Interviewer: A leucine sits between an aspartate and an alanine at the start of a helix in the target, a bacterial HIT domain-containing protein. We have a 68-residue minibinder modelled against that patch.

Target sequence: MTAIHRFVEECRAGTLERCIGKMDSGWVVLGDPQVRTGYCLLYPDPIVATLNDLMGRDRLHFLEDMAKLGDAVLEVTGAARINYEILGNLEPALHAHVVPRFDDEPLEVRTKPIWLEDWEAARRFDLAIDHEFMEKIRAALGNELDSWKG

Starting binder: GEIEIEITVGNFIFIFRSKKGSKLLSIKVFTKDGKSVSDLESEEEYEEYRKAFYEAYKEYKEIIKKLR

Computed backbone of the complex, before any changes:
Amino acid sequence: MTAIHRFVEECRAGTLERCIGKMDSGWVVLGDPQVRTGYCLLYPDPIVATLNDLMGRDRLHFLEDMAKLGDAVLEVTGAARINYEILGNLEPALHAHVVPRFDDEPLEVRTKPIWLEDWEAARRFDLAIDHEFMEKIRAALGNELDSWKG
Amino acid sequence: GEIEIEITVGNFIFIFRSKKGSKLLSIKVFTKDGKSVSDLESEEEYEEYRKAFYEAYKEYKEIIKKLR
Repeated sequence: MTAIHRFVEECRAGTLERCIGKMDSGWVVLGDPQVRTGYCLLYPDPIVATLNDLMGRDRLHFLEDMAKLGDAVLEVTGAARINYEILGNLEPALHAHVVPRFDDEPLEVRTKPIWLEDWEAARRFDLAIDHEFMEKIRAALGNELDSWKG
Repeated sequence: GEIEIEITVGNFIFIFRSKKGSKLLSIKVFTKDGKSVSDLESEEEYEEYRKAFYEAYKEYKEIIKKLR
């Protein structure tokens, strides 16, 4: 059982505080730590091992939702671009990283993947701080999220 | 339906909103004089805000627990 399995179970149960909401293909979650402010993830539900285990429409939906999440993050953060990363060597269940990147990042890291950052030094999730950003993402995603359509 | 709970701690007014059938929580915060938390100017004011936030959040959770 991976950390991804644990986080999806917490999203389903409503106990993951960094959960932003549910899209058609899976759960939108604010990243922890916030190595870049606005870093989000998409966790497919049901859980699969790799992108290649999704077929046809299911793969298209996941990739489309990932891009729509990226649109929302881009809009809310004002980032120069989004880095989309699907890995899985450490946590072998499908998940997408949606990472805003900024033109004013320090020169020594601006052209490097975020995985080279000092993640232990990065700001941890704090609901008192992060709830406002999470609401902005929910508003930007709008009807793409279940249950938040008013 | 929708549950909305307003809790005041110190200079801060917290509005916690949840919808029946949704496990997500929406939070809005104002100061008593109507300013946004983004208008706080010092580390001390910010720490006061965080303390008030978690006090209000704890109270919110107790209220919701009793409504079950």

How do they meet?

Designer: The binder's helix presents Y46, Y49, R50, F53, Y54 and Y57, mostly to the target stretch from D126 to H131, which includes that leucine, L127. Binder I27 joins them from a strand, and a loop around K23 reaches other parts of the target. Every structure and change in binding here comes from computation, and none is confirmed by measurement.

Interviewer: With that as the reference, what do K23S in the binder's loop and Y49L and F53W in its helix do together?

Designer: They are predicted to diminish binding sharply. In the reference, K23 hydrogen-bonds to the backbone of target R12, Y49 to the A128 backbone and H131, and F53 rests on L127, A128 and H131. The variant has no reliable placement. Lost hydrogen bonds or an oversized tryptophan could be responsible, but I can't separate them.

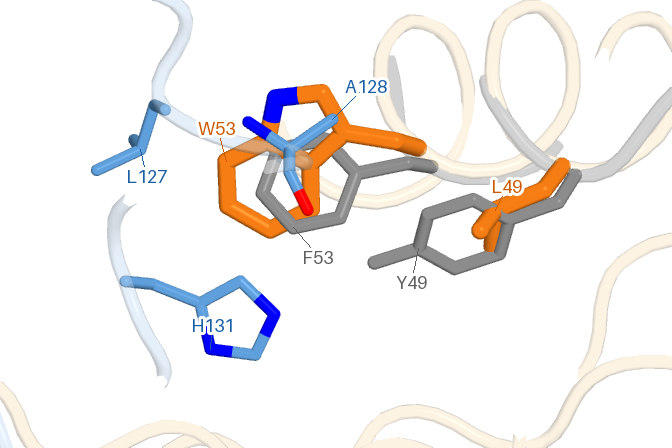
F53W and Y49L are overlaid on the earlier pose by target L127, A128 and H131, with old side chains gray, new ones orange and target residues blue. Here and below, any dashes link polar atoms that lie close in one sampled model; the description keeps to bonds found in a majority of the models.

Interviewer: How about K19D in the loop, I27D on the strand and R50E in the helix?

Designer: That design ranks far worse, and its position on the target is uncertain. K19 only grazes the target's tail, but I27 covers L127 and H131, and R50 forms a salt bridge with D126. Putting a charge against leucine and an acid opposite aspartate could both be costly.

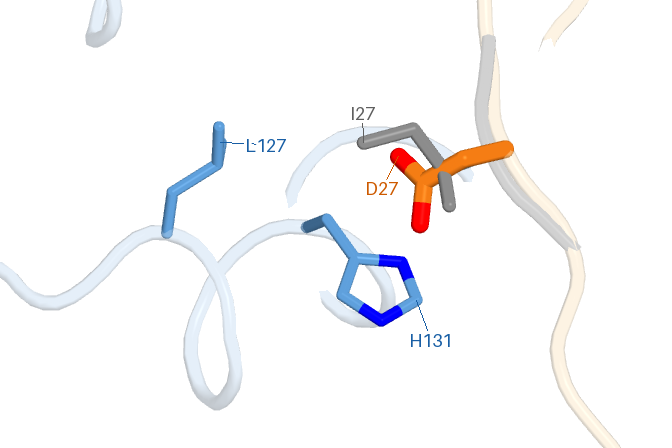
I27D is overlaid on the earlier pose beside target L127 and H131.

Interviewer: And L24I alone, in the loop?

Designer: It is predicted to be neutral. Leucine lies against target I20, G21 and W148, whereas isoleucine leans on R138. One contact seems to substitute for another, and the reference stays.

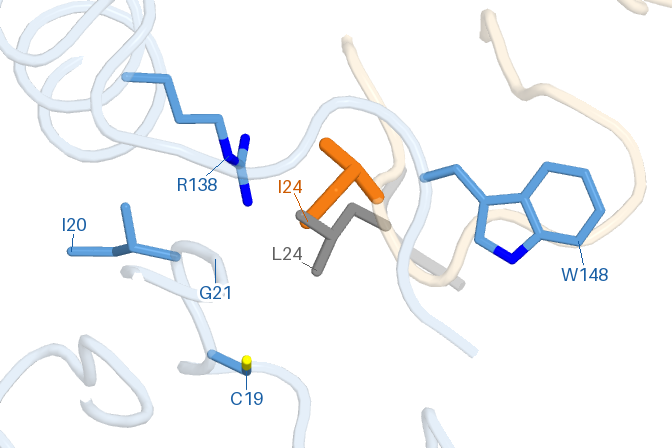
L24I is shown with target C19, I20, G21, R138 and W148.

Interviewer: What does K19R do in the same loop?

Designer: Predicted binding is essentially unchanged. Lysine brushes target K149 and G150, and arginine brushes S147. Both are long, positive side chains at the fringe of the interface, which may be why it matters little.

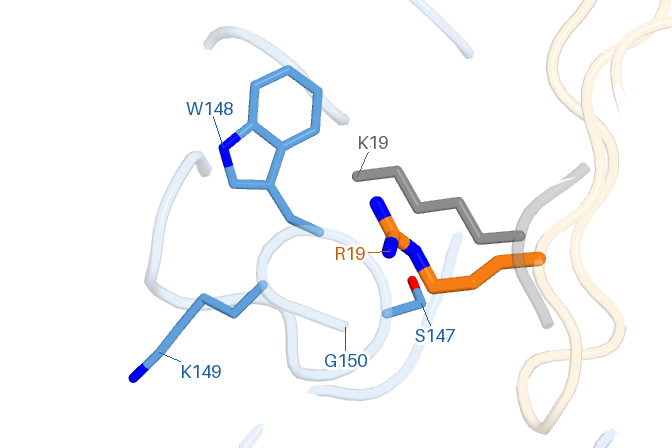
K19R appears near target S147, W148, K149 and G150.

Interviewer: What about S38E, in another binder loop?

Designer: It ranks about level with the reference. Serine has no lasting contact, and glutamate comes close to target E132. Like charges should repel, though no clear penalty shows here.

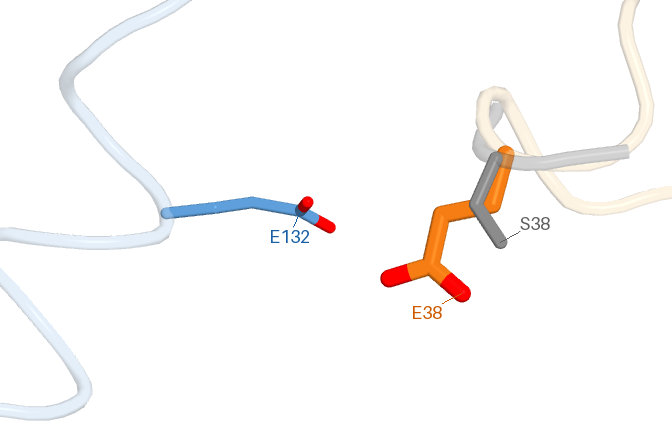
S38E is shown beside target E132.

Interviewer: And Y46I, early in the helix?

Designer: That substitution is predicted to boost binding, and it becomes the new reference. Tyrosine sits against target I129, while isoleucine makes no persistent contact, so the contacts don't explain the gain. Isoleucine might suit the binder's own packing, but that is conjecture.

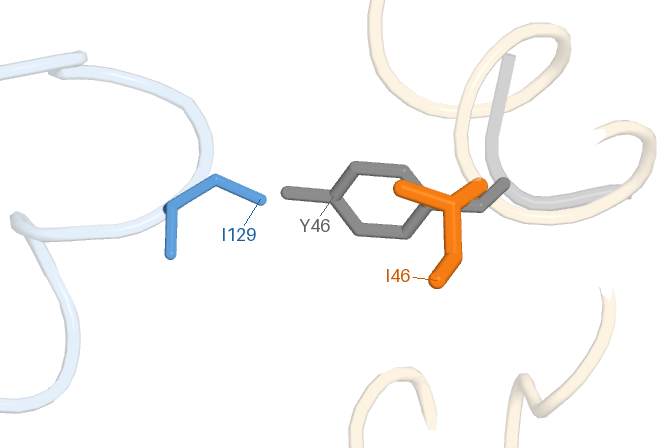
Y46I is shown with target I129.

Interviewer: How does K19R fare now that I46 is present?

Designer: It is again predicted to be neutral. In this reference, lysine hydrogen-bonds to the backbone of target K149, and arginine does the same. Either can donate that bond, so K19 stays.

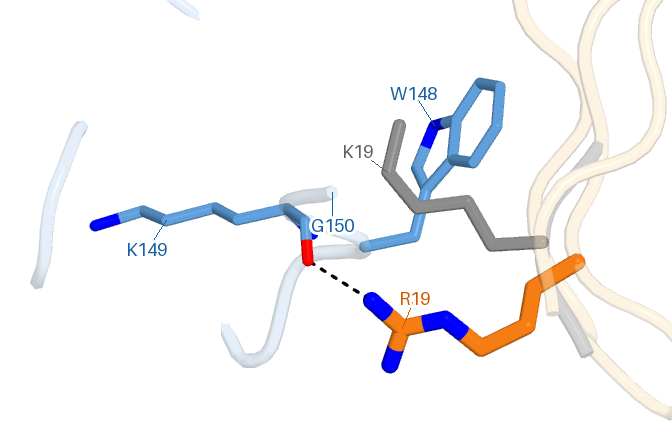
K19R appears beside target W148, K149 and G150.

Interviewer: What of V37I, in a loop?

Designer: The ranking hardly moves. Valine has no regular partner on the target, and the slightly longer isoleucine reaches E132. A small hydrocarbon contact with an acidic residue apparently adds little, and it isn't kept.

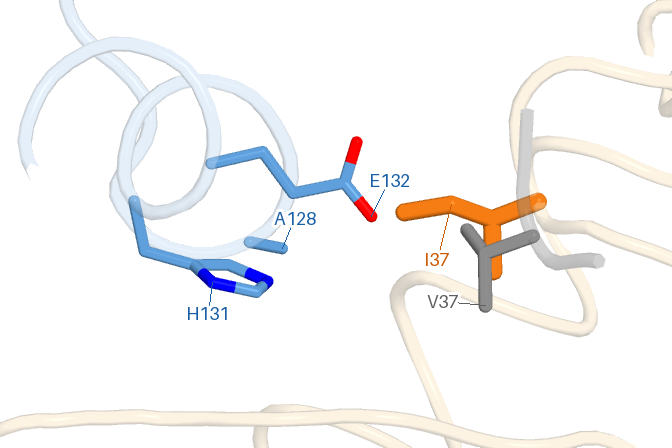
V37I is shown near target A128, H131 and E132.

Interviewer: And an aromatic ring in the loop, L24Y?

Designer: It is predicted to bind about as well as the reference. Tyrosine exchanges leucine's contacts with target I20, G21, S147 and W148 for one with R138. Meanwhile binder K23 moves from A13 and G14 to target W27. The loop seems able to settle in several comparable ways.

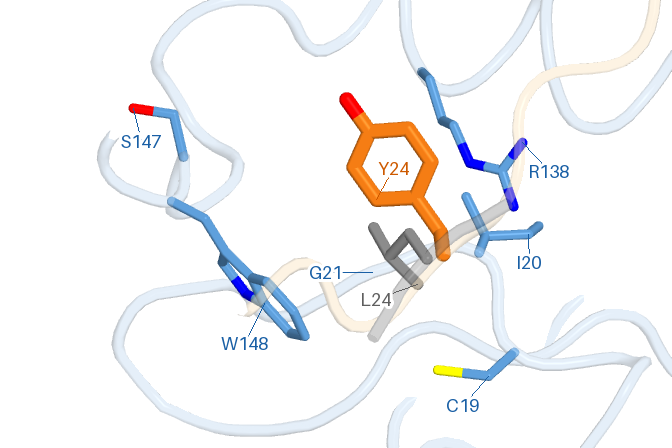
L24Y appears among target C19, I20, G21, R138, S147 and W148.

Interviewer: Now take R17M on a strand, K19P in the loop and Y49F in the helix.

Designer: The combination is predicted to be deleterious. Position 17 stays clear of the target either way. Proline gives up the hydrogen bond to K149 and lies against W148. F49 still touches A128 but, lacking a hydroxyl, loses the bonds to its backbone and to H131. That is a plausible cause, though Y49F isn't tested alone.

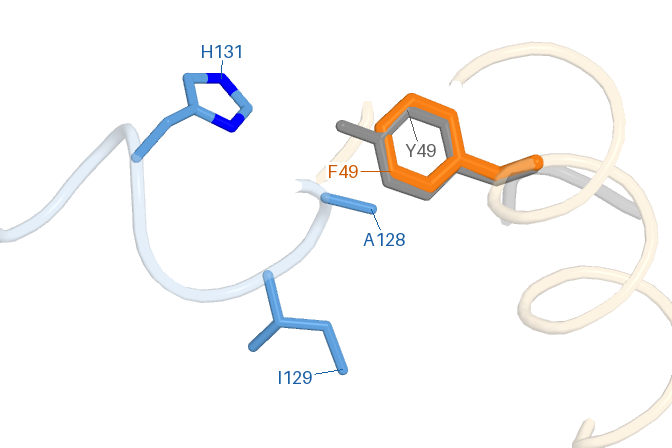
Y49F is shown with target A128, I129 and H131.

Interviewer: What happens with Y54P, in the helix?

Designer: It is predicted to bind far worse. Y54 hydrogen-bonds to target D126 and the backbone of L127 and A128, and also rests on A128. Proline keeps none of this and may distort the helix too. New contacts from binder L24 to C19 and V29 to H131 don't make up for it.

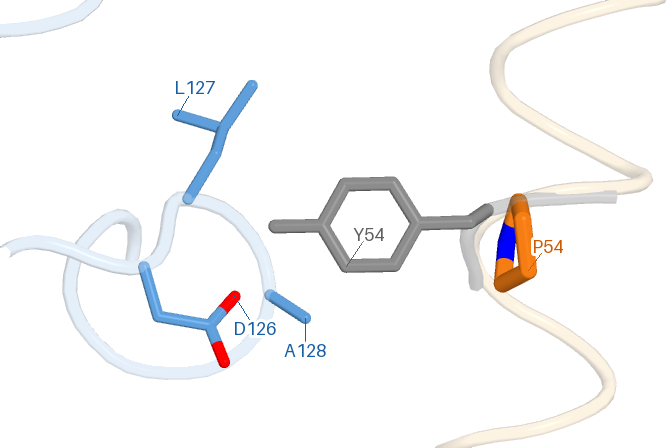
Y54P appears opposite target D126, L127 and A128.

Interviewer: And the loop substitutions L24I, L25P and S38E together?

Designer: They are predicted to be beneficial, and all three enter the reference. The binder shifts on the target. Position 24 leaves I20, G21, S147 and W148 for E17, and proline gives up the backbone bond from L25 to R138. E38, although close to E132, now forms a salt bridge with K136. Binder K23 trades packing on A13 and G14 for a backbone bond with G14 and contact with T15, while Y49 reaches I129.

L24I and S38E are each neutral on the starting design. Proline may stiffen the loop into this arrangement, but it is never tested alone, so the credit belongs to the set.

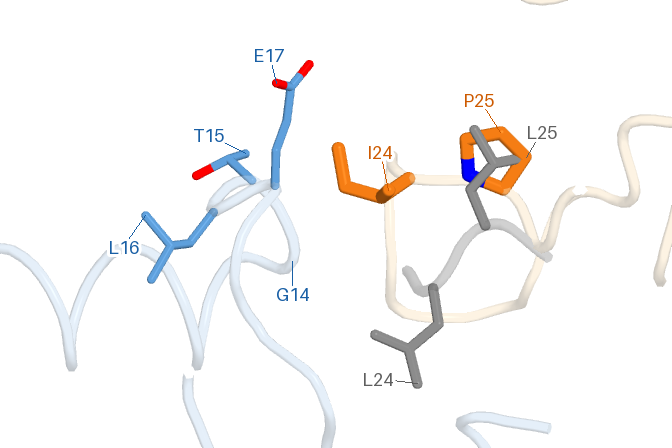
L24I and L25P are shown near target G14, T15, L16 and E17, with the old binder overlaid on the new pose.

Interviewer: What do R50Q, F53H and Y57H do to the helix?

Designer: That design ranks far worse, with no dependable pose. R50 pairs with target D126 and touches I129, F53 covers L127 and A128, and Y57 lies on L127 while hydrogen-bonding to E17. Glutamine has no charge, and histidines are smaller and more polar, so both the salt bridge and the hydrophobic cover probably suffer.

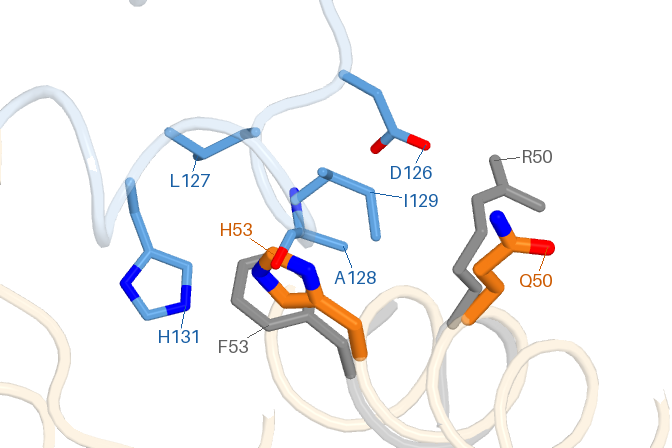
F53H and R50Q are overlaid on the earlier pose by target D126, L127, A128, I129 and H131.

Interviewer: And Y54F by itself?

Designer: It is predicted to diminish binding greatly. The ring still rests on target A128, but the hydrogen bonds to D126 and the L127 and A128 backbone disappear. Binder Y57 also loses its bond to E17, though F53 gains contact with H131. Since only a hydroxyl is removed, I infer that it anchors this part of the interface, which also fits the proline result.

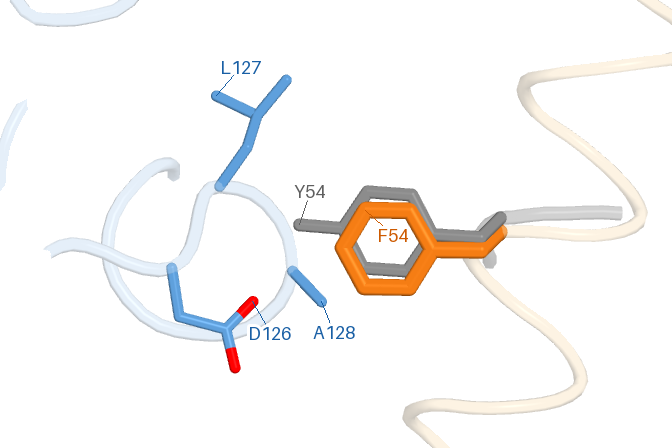
Y54F is shown with target D126, L127 and A128.

Interviewer: How about S22D in the loop, I27F on the strand and Y54H in the helix?

Designer: Together they are predicted to be strongly deleterious. H54 keeps a bond to target D126 but loses the backbone bonds and the packing on A128, perhaps because it is shorter. F27 holds H131 but leaves L127, and D22 loses serine's bond to the G14 backbone. The links from binder K23 to G14, E38 to K136 and Y49 to H131 go as well. The blame can't be assigned to one substitution.

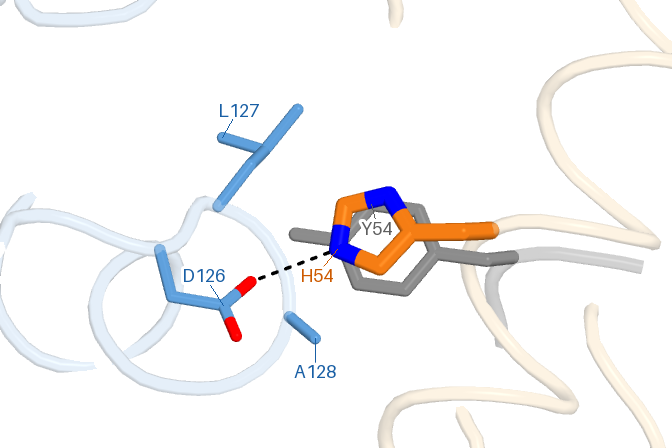
Y54H appears beside target D126, L127 and A128.

Interviewer: What about I24M and E38W in the loops, with F53E in the helix?

Designer: This one is predicted to bind much worse, and the model can't place it with confidence. I24 touches target E17 in the reference. Tryptophan cannot reproduce E38's salt bridge to K136, and glutamate puts a charge where F53 covers L127 and A128. Either could contribute.

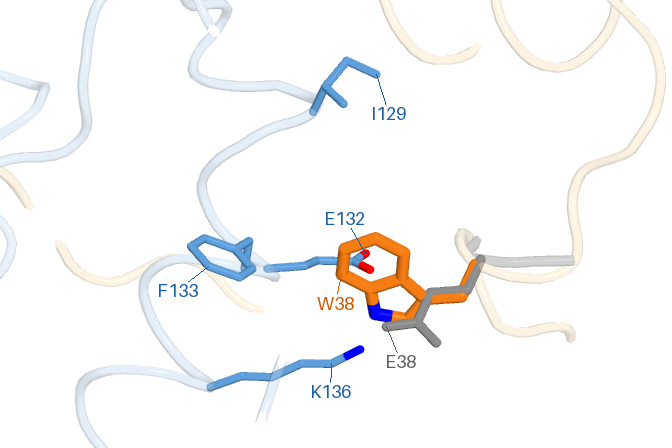
E38W is overlaid on the earlier pose near target I129, E132, F133 and K136.

Interviewer: And K20Y and G21P in the loop, with I27V on the strand?

Designer: The design ranks worse. Position 20 has no stable contact before or after. Glycine skims target A13 and G14, whereas proline meets W148. The shorter V27 keeps H131 but loses L127, and binder K23 and Y49 lose T15 and I129, despite some new packing on L16 and E17. Thinner cover on L127 or a constrained loop might explain it.

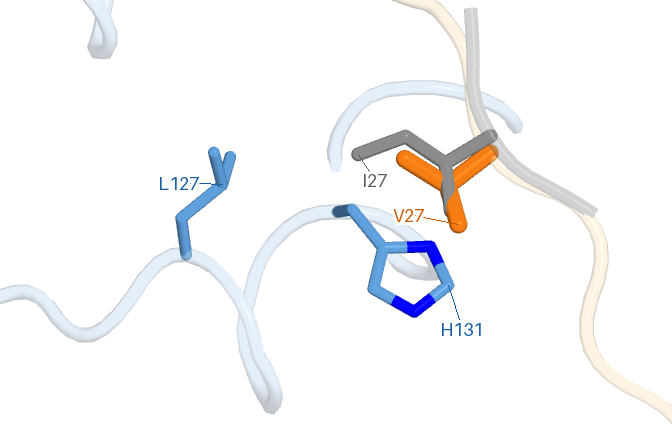
I27V is shown with target L127 and H131.

Interviewer: What comes of K19S in the loop, V29L on the strand and F53Y in the helix?

Designer: They are predicted to diminish binding severely, leaving no trustworthy pose. In the reference, K19 is free of the target, V29 only grazes H131, and F53 lies on L127 and A128. An added hydroxyl or a larger leucine could crowd that patch, but neither is isolated.

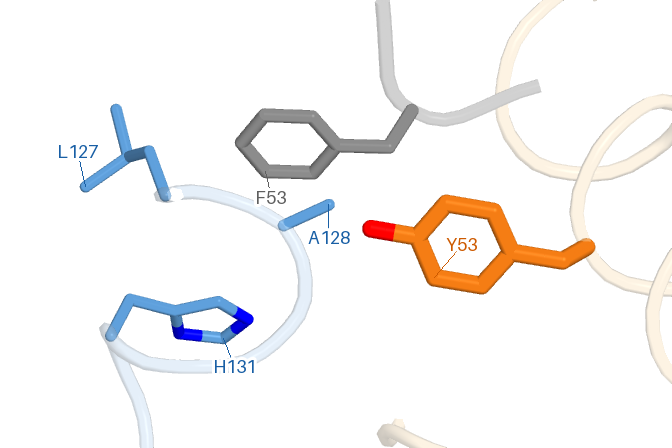
F53Y is overlaid on the earlier pose beside target L127, A128 and H131.

Interviewer: Which design is best overall?

Designer: The one carrying L24I, L25P, S38E and Y46I. It ranks far better than the start, and its interface is predicted with confidence.

Final binder: GEIEIEITVGNFIFIFRSKKGSKIPSIKVFTKDGKSVEDLESEEEIEEYRKAFYEAYKEYKEIIKKLR

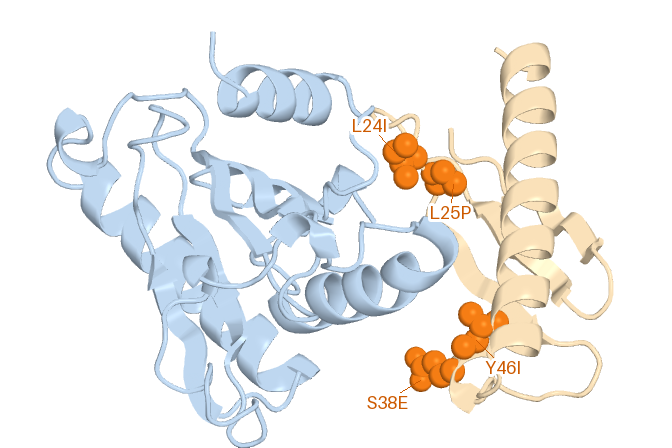
The final complex shows the target in pale blue, the binder in pale orange and side chains that differ from the start as orange spheres.

Interviewer: So what does this target want from a binder?

Designer: The predictions most clearly favor tyrosine at binder position 54, hydrogen-bonding to target D126 and the backbone of L127 and A128. Around it they favor hydrophobic cover for L127 from I27, F53 and Y57, a positive R50 opposite D126, and a Y49 hydroxyl for A128 and H131, although that evidence comes from combined substitutions.

At the edges, they favor isoleucine over tyrosine at 46, and I24, P25 and E38 as a set, with the loop against target G14 to E17 and the glutamate paired with K136. Positions 19, 24 and 37 tolerate the single substitutions tried. They argue against removing the Y54 hydroxyl and, more tentatively, against replacing F53, resizing I27, placing charge against L127 or setting an acid opposite D126.